Q: The target is a DUF7674 family protein from Rhodobacterales: MAFGDLEDVEEVQEVQDIVEMYEDFREQYPELTKIADAVHVAVWDRVDEAIYCWFESLAEALNRQIGLADRNIDFTSVFSFFDGKYRKGSKDVKDCIDVSFVENLFWRVRQEDAAPVWDLLPEHLQELYLGFHGRPPPNGLA

The starting nanobody, numbered sequentially: QVQLVESGGGLVQAEGSLRLSCLVSGDIVSRSSMGWYRQAPGKQREFVARINFLGDTDYADSVRGRFTISKDNSKKTLYLQMGSLQPEDTAVYYCRLIRRGNYWGQGTQVTVSS

Structure prediction before any mutation:
């Protein structure tokens, strides 16, 4: 018996509310979606696979962009999208935003780059981050 | 049912080494983000090391250069190799896995004596 048999037997059902958030984000932010998809397919076979983790892929993509001198990302708009989804979302949507997206923001981002973006996070999302990390960014830097 | 079982903790003298293991059942390891966290008595849980779903590793400043995170996908096991241990490393160490949700182990005690 090969390990592939174990993985192929268990198909993961996507949570519909999370799928709706994913589709809404893709429609509203097509250029960011392309960047996040590139991160996601480095690990997964399809962009619509493991949708819960796609928001970690988005956070990673954003972290890479924060350090770029010529980035053109409206972080306020993106964070407002997730703030709205958090406040109106199901328990599953709230968990996904907290664990997959917010927790993964700012890894490997220097403080001077992170600080102005941190200031753009709505209070509710800052509270999620602080609840896990215990302090504002930076995370895991020397 | 996803379960994470830590092992390899114990009592060790300063400058010693330990290797922690975290065996995963009920989920896959190969595409999961995983990590080690620790909590000393009276302190908040703190980040130690992580390996994300891309394979990138990050370490807390206090352990960089002394600890190494790795995983063995075929054994469904995450490792933390801890070297040059100091009394300040004394804590309960927790394994964590993120793929379809957020999962924590029960912890394993590491005690470093002087």
């Amino acid at each position: 018996m090969a390990f592939g048999d174990l993985e192929d037997v268990e198909e993961v059902q996507e949570v519909q509310d999370i799928v709706e958030m994913y589709e809404d984000f893709r429609e509203q932010y097509p250029e960011l979606t392309k960047i996040a998809d590139a991160v996601h397919v480095a690990v997964w076979d399809r962009v619509d696979e493991a949708i819960y983790c796609w928001f970690e892929s988005l956070a990673e993509a954003l972290n890479r962009q924060i350090g770029l001198a010529d980035r053109n990302i409206d972080f306020t708009s993106v964070f407002s999208f997730f703030d709205g989804k958090y406040r109106k979302g199901s328990k599953d949507v709230k968990d996904c935003i907290d664990v997959s997206f917010v927790e993964n923001l700012f890894w490997r981002v220097r403080q001077e780059d992170a600080a102005p973006v941190w200031d753009l996070l709505p209070e509710h999302l800052q509270e999620l981050y602080l609840g896990f990390h215990g302090r504002p960014p930076p995370n895991g830097l020397a | 049912q996803v379960q994470l079982v830590e092992s390899g903790g114990g009592l060790v003298q300063a400058e010693g080494s330990l290797r922690l293991s975290c065996l995963v059942s009920g989920d896959i390891v190969s595409r999961s983000s995983m990590g080690w966290y620790r909590q000393a008595p009276g302190k908040q849980r703190e980040f130690v090391a992580r390996i994300n779903f891309l394979g990138d590793t990050d370490y807390a400043d206090s352990v960089r250069g002394r600890f190494t995170i790795s995983k063995d996908n075929s054994k469904k096991t995450l490792y933390l190799q801890m070297g040059s241990l100091q009394p300040e490393d004394t804590a309960v160490y927790y394994c964590r896995l993120i793929r379809r949700g957020n999962y924590w182990g029960q912890g394993t005690q590491v005690t470093v004596s002087s």

A: Every structure and binding outcome here comes from computation, not measurement.

Q: The first trial is R31L/F53I/D56R. Binder R31 touches target V43, W44 and E49; F53 lies against target V43, E56 and S57; D56 pairs with target R108 near E60. Is predicted binding gained or reduced?

A: Greatly reduced, with no reliable pose. Losing salt bridges to target E49 and R108 may explain it, though no swap can be singled out. The starting sequence remains the working design.

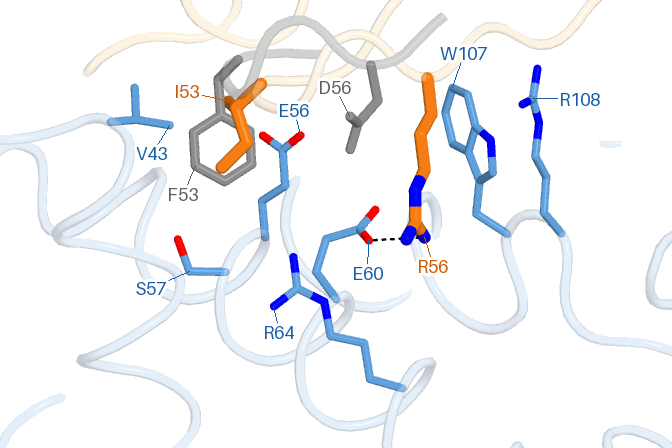
F53I/D56R near target V43, E56 and R108, with old side chains gray, new ones orange and target residues blue. Dashes in these pictures mark polar contacts in a single prediction; the text counts only contacts that most of the models share.

Q: Binder F53 has those same contacts, and I98 rests on target V99. Would F53G/I98V disrupt predicted binding?

A: No, it enhances it, and both swaps enter the working design. G53 only grazes target V43, while V98 meets target Y52 and V99. Binder R50 gains a salt bridge to target E56. Smaller residues may let the loops settle better, but the credit is shared.

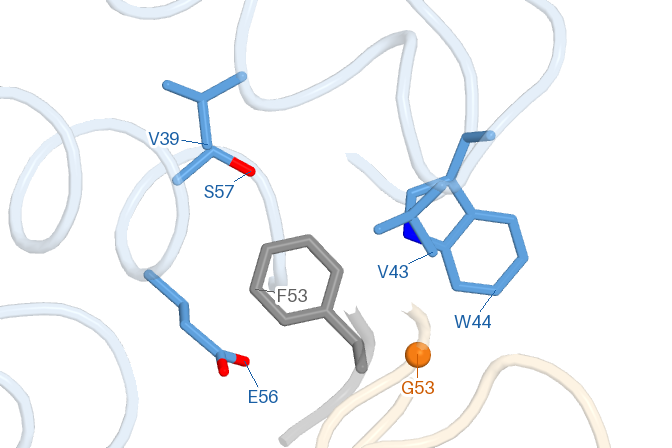
F53G beside target V43, E56 and S57.

Q: Binder R99 leans on target W44. Is modelled binding better after R99G, or not?

A: Better, yes, so it stays. G99 lightly touches target W44, A50, Y52 and C53. Binder R100 now pairs with target E49 and D58 hydrogen-bonds to target W107, although R50 loses its new salt bridge. Glycine probably gives CDR3 room to rearrange.

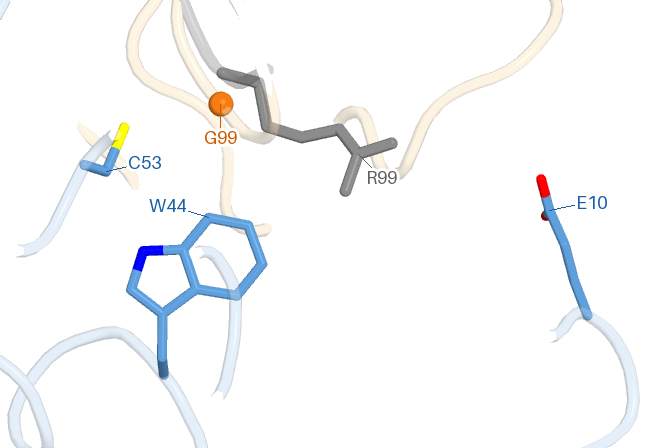
R99G near target E10, W44 and C53.

Q: Binder N102 sits against target Y52 and V99. What's the predicted effect of N102D on binding?

A: Negative, so it is dropped. Aspartate touches the same residues, so contacts don't explain the loss. A negative charge may be unwelcome on this largely nonpolar patch near target D95.

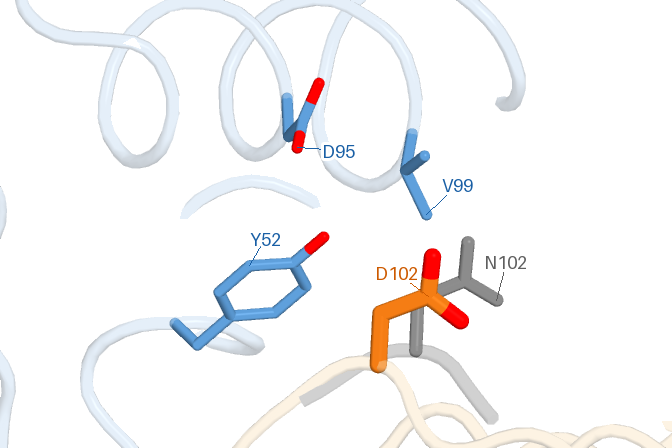
N102D beside target Y52, D95 and V99.

Q: Binder R96 forms a salt bridge with target E103. Is predicted binding enhanced by the R96Q variant?

A: No, diminished, and R96 stays. Glutamine merely brushes target V99, and binder D58 loses its pairing with target R108. New contacts, including binder D61 with target R135, apparently cannot replace the charge partner for E103.

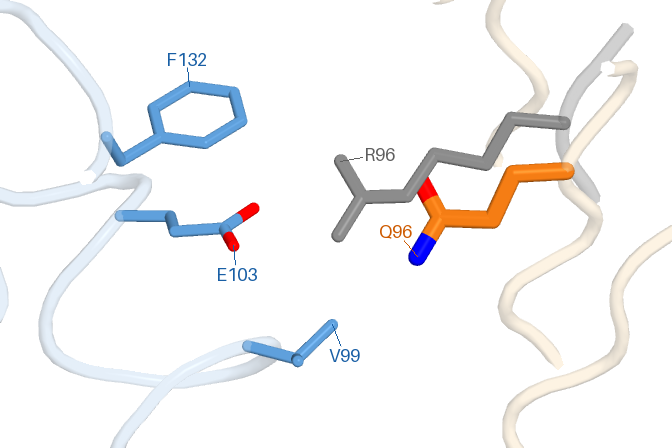
R96Q near target V99, E103 and F132.

Q: Binder G101 just reaches target Y52. Is complex formation favoured or disfavoured by G101R in the model?

A: Disfavoured, so glycine stays. Arginine skims target V12, Q13, V15 and Y52. Binder R100 gains a salt bridge to target E14, but D58 loses its hydrogen bond to target W107. The added bulk seems to disturb the fit without making firm contacts itself.

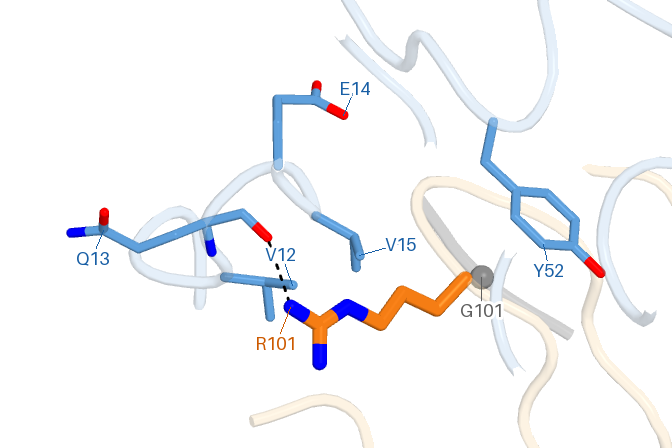
G101R near target V12, Q13, V15 and Y52.

Q: Binder S32 grazes target W44, R50 hydrogen-bonds to target N104 and lies on W107, and L54 covers target A42 and V43. Is predicted binding gained or reduced with S32N/R50Q/L54N?

A: Sharply reduced, with no dependable pose, and the swaps are discarded. Shortening and neutralising R50 or making the L54 contact polar could each contribute.

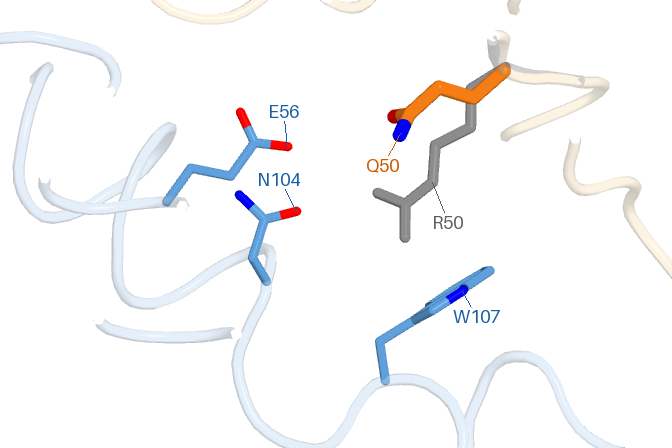
R50Q, overlaid on the earlier pose, near target E56, N104 and W107.

Q: Binder D58 lies against target W107, hydrogen-bonds to it and pairs with target R108. Would D58K disrupt modelled binding?

A: Yes, severely, so aspartate stays. No convincing pose emerges. Lysine would put a positive charge beside target R108, probably turning attraction into repulsion.

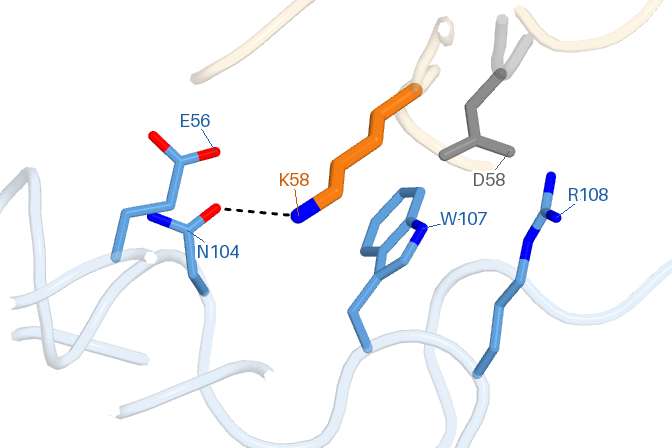
D58K near target N104, W107 and R108.

Q: Binder S33 brushes target E56, R50 contacts target N104 and W107, and G99 skims target W44, A50, Y52 and C53. Is predicted binding better after S33T/R50I/G99R, or not?

A: Not. It's far worse, and none is kept. T33 hydrogen-bonds to target E56, I50 meets target W107 and R99 returns to target W44. But the pose shifts, breaking the salt bridges of binder D58 and R100. Undoing the helpful R99G plausibly contributes, though it is not isolated here.

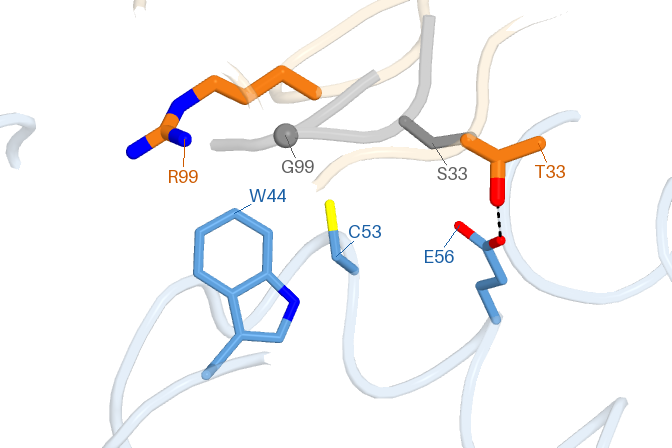
G99R/S33T near target W44, C53 and E56.

Q: Binder G53 makes only slight contact with target V43. How is G53T expected to affect binding?

A: Negatively, so glycine remains. Threonine presses on target V43, but binder L54 loses its hold on target A42 and V43. Despite a gained salt bridge between binder D56 and target R108, the branched side chain seems to displace a more useful neighbour.

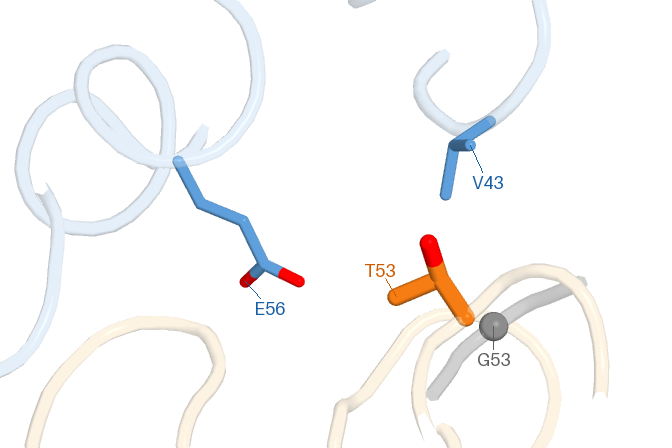
G53T, with the old binder overlaid on the new pose, beside target V43 and E56.

Q: Binder I28 grazes target W44 and E49, T57 grazes target R108, and N102 rests on target Y52 and V99. Is predicted binding enhanced by I28Q/T57D/N102Y?

A: Yes, enhanced, and all three join the working design. Q28 has no lasting contact, D57 makes a backbone hydrogen bond to target R108, and Y102 spreads across target Y52, D95 and V99. Binder F47 moves from target W107 to F132, and D61 pairs with target R135. Tyrosine's broad ring may suit its patch, but no swap can claim the gain alone.

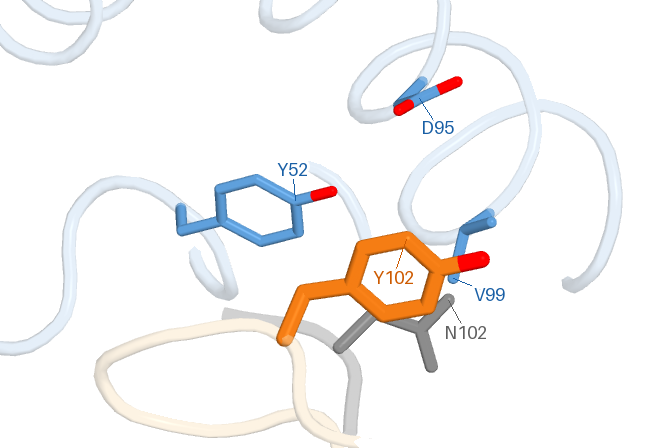
N102Y beside target Y52, D95 and V99.

Q: Binder D56 pairs with target R108, D58 lies on target W107, and R100 rests on target W44 and A50 while pairing with E49. Is modelled complex formation favoured or disfavoured by D56G/D58W/R100I?

A: Strongly disfavoured, so none stays. The pose moves: G56 has no stable contact, W58 still meets target W107, and I100 touches target V12 and A50. Greasy contacts seem a poor trade for the salt bridges of D56 and R100.

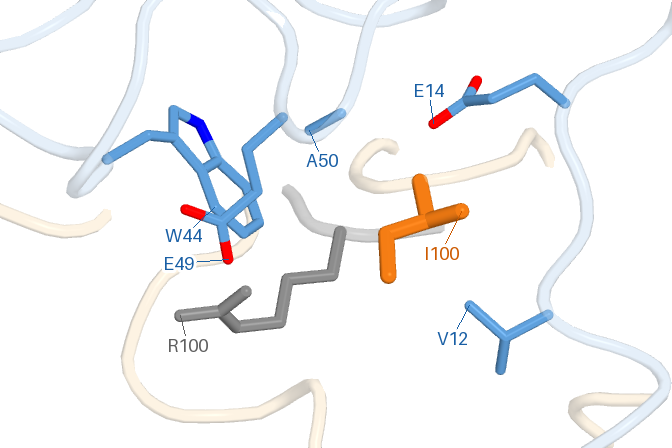
R100I near target V12, W44, E49 and A50.

Q: Binder S33 now hydrogen-bonds to target E56, and R96 pairs with target E103. Is predicted binding gained or reduced with S33G/R96K?

A: Heavily reduced, without a trustworthy pose, and both are dropped. Glycine removes the hydroxyl, while lysine keeps the charge but lacks arginine's reach and hydrogen-bonding geometry. Either could be responsible.

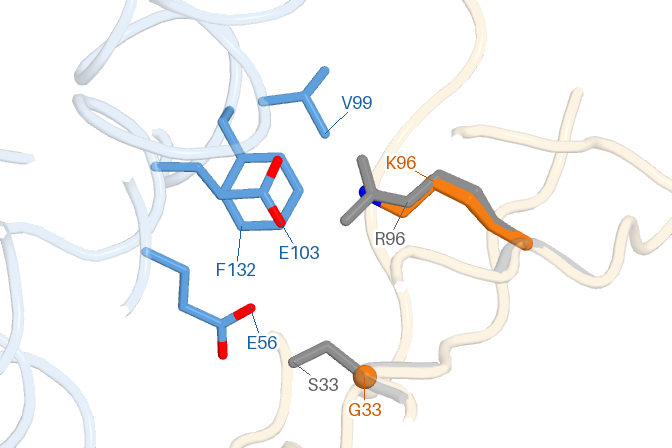
R96K/S33G, overlaid on the earlier pose, near target E56, V99 and E103.

Q: Binder S33 bonds to target E56, and V98 sits against target Y52. Would S33F/V98L disrupt predicted binding?

A: Yes, badly, and neither is kept. F33 lies against target E56 without the hydrogen bond, L98 reaches target Y52, E56 and S100, and binder Y102 loses touch with target D95. Together they probably crowd a charged residue with nonpolar bulk.

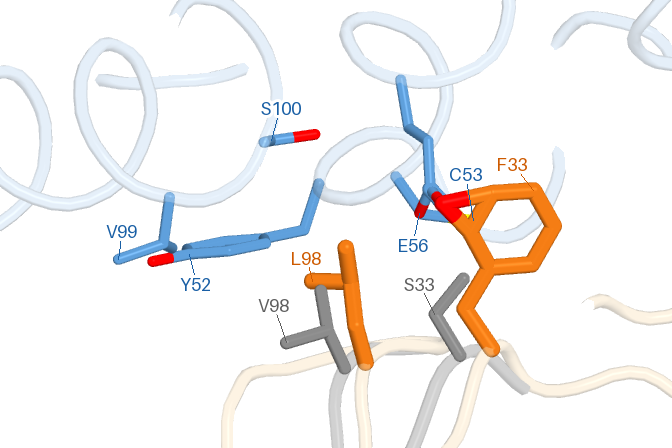
V98L/S33F near target Y52, E56 and S100.

Q: Binder R31 hydrogen-bonds to target V43's backbone, leans on W44 and pairs with D45. Binder S32 brushes target W44, and S33 bonds to target E56. Is modelled binding better after R31I/S32V/S33I, or not?

A: Not. It's much worse, with no credible pose, so the working design stands. These nonpolar side chains cannot supply CDR1's hydrogen bonds or salt bridge, which likely matters, though their shares are unknown.

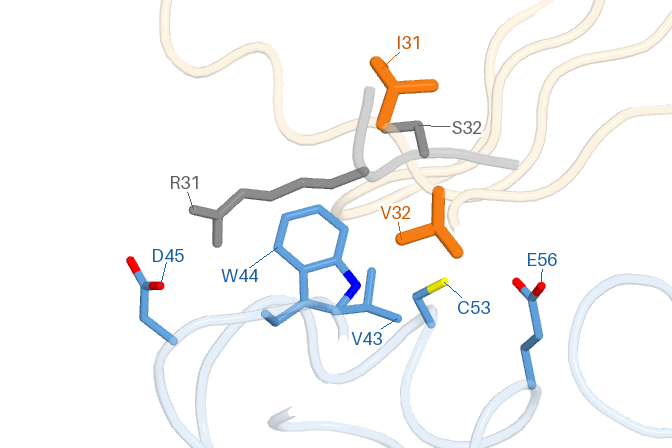
R31I/S32V, overlaid on the earlier pose, near target V43, W44 and D45.

Q: Which design is best overall?

A: The one carrying I28Q/F53G/T57D/I98V/R99G/N102Y. It has a confidently modelled interface and far better predicted binding than the start.

Its sequence: QVQLVESGGGLVQAEGSLRLSCLVSGDQVSRSSMGWYRQAPGKQREFVARINGLGDDDYADSVRGRFTISKDNSKKTLYLQMGSLQPEDTAVYYCRLVGRGYYWGQGTQVTVSS

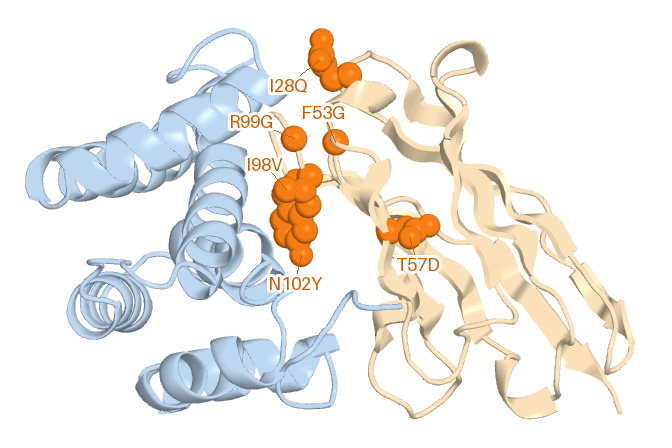
The whole final complex, with the target pale blue, the binder pale orange and changed side chains as orange spheres.

Q: What does this target want from a binder?

A: The predictions favour matched charges around aromatic and nonpolar contacts. Single swaps support arginine at binder 96 for target E103, aspartate at 58 beside target W107 and R108, and glycine at 53, 99 and 101.

Combined swaps and modelled contacts suggest the rest. Binder R31 and R100 serve target D45, E49 and W44; R50 serves target E103, N104 and W107; and D56 pairs with target R108. Binder S33 offers target E56 a small hydrogen-bond donor. Binder L54 covers target V43, V98 and Y102 cover target Y52, and framework Y37 and F47 meet target F132.

The predictions argue against positive charge at binder 58, negative charge at 102, bulk at those glycines, and trading polar partners for greasy side chains.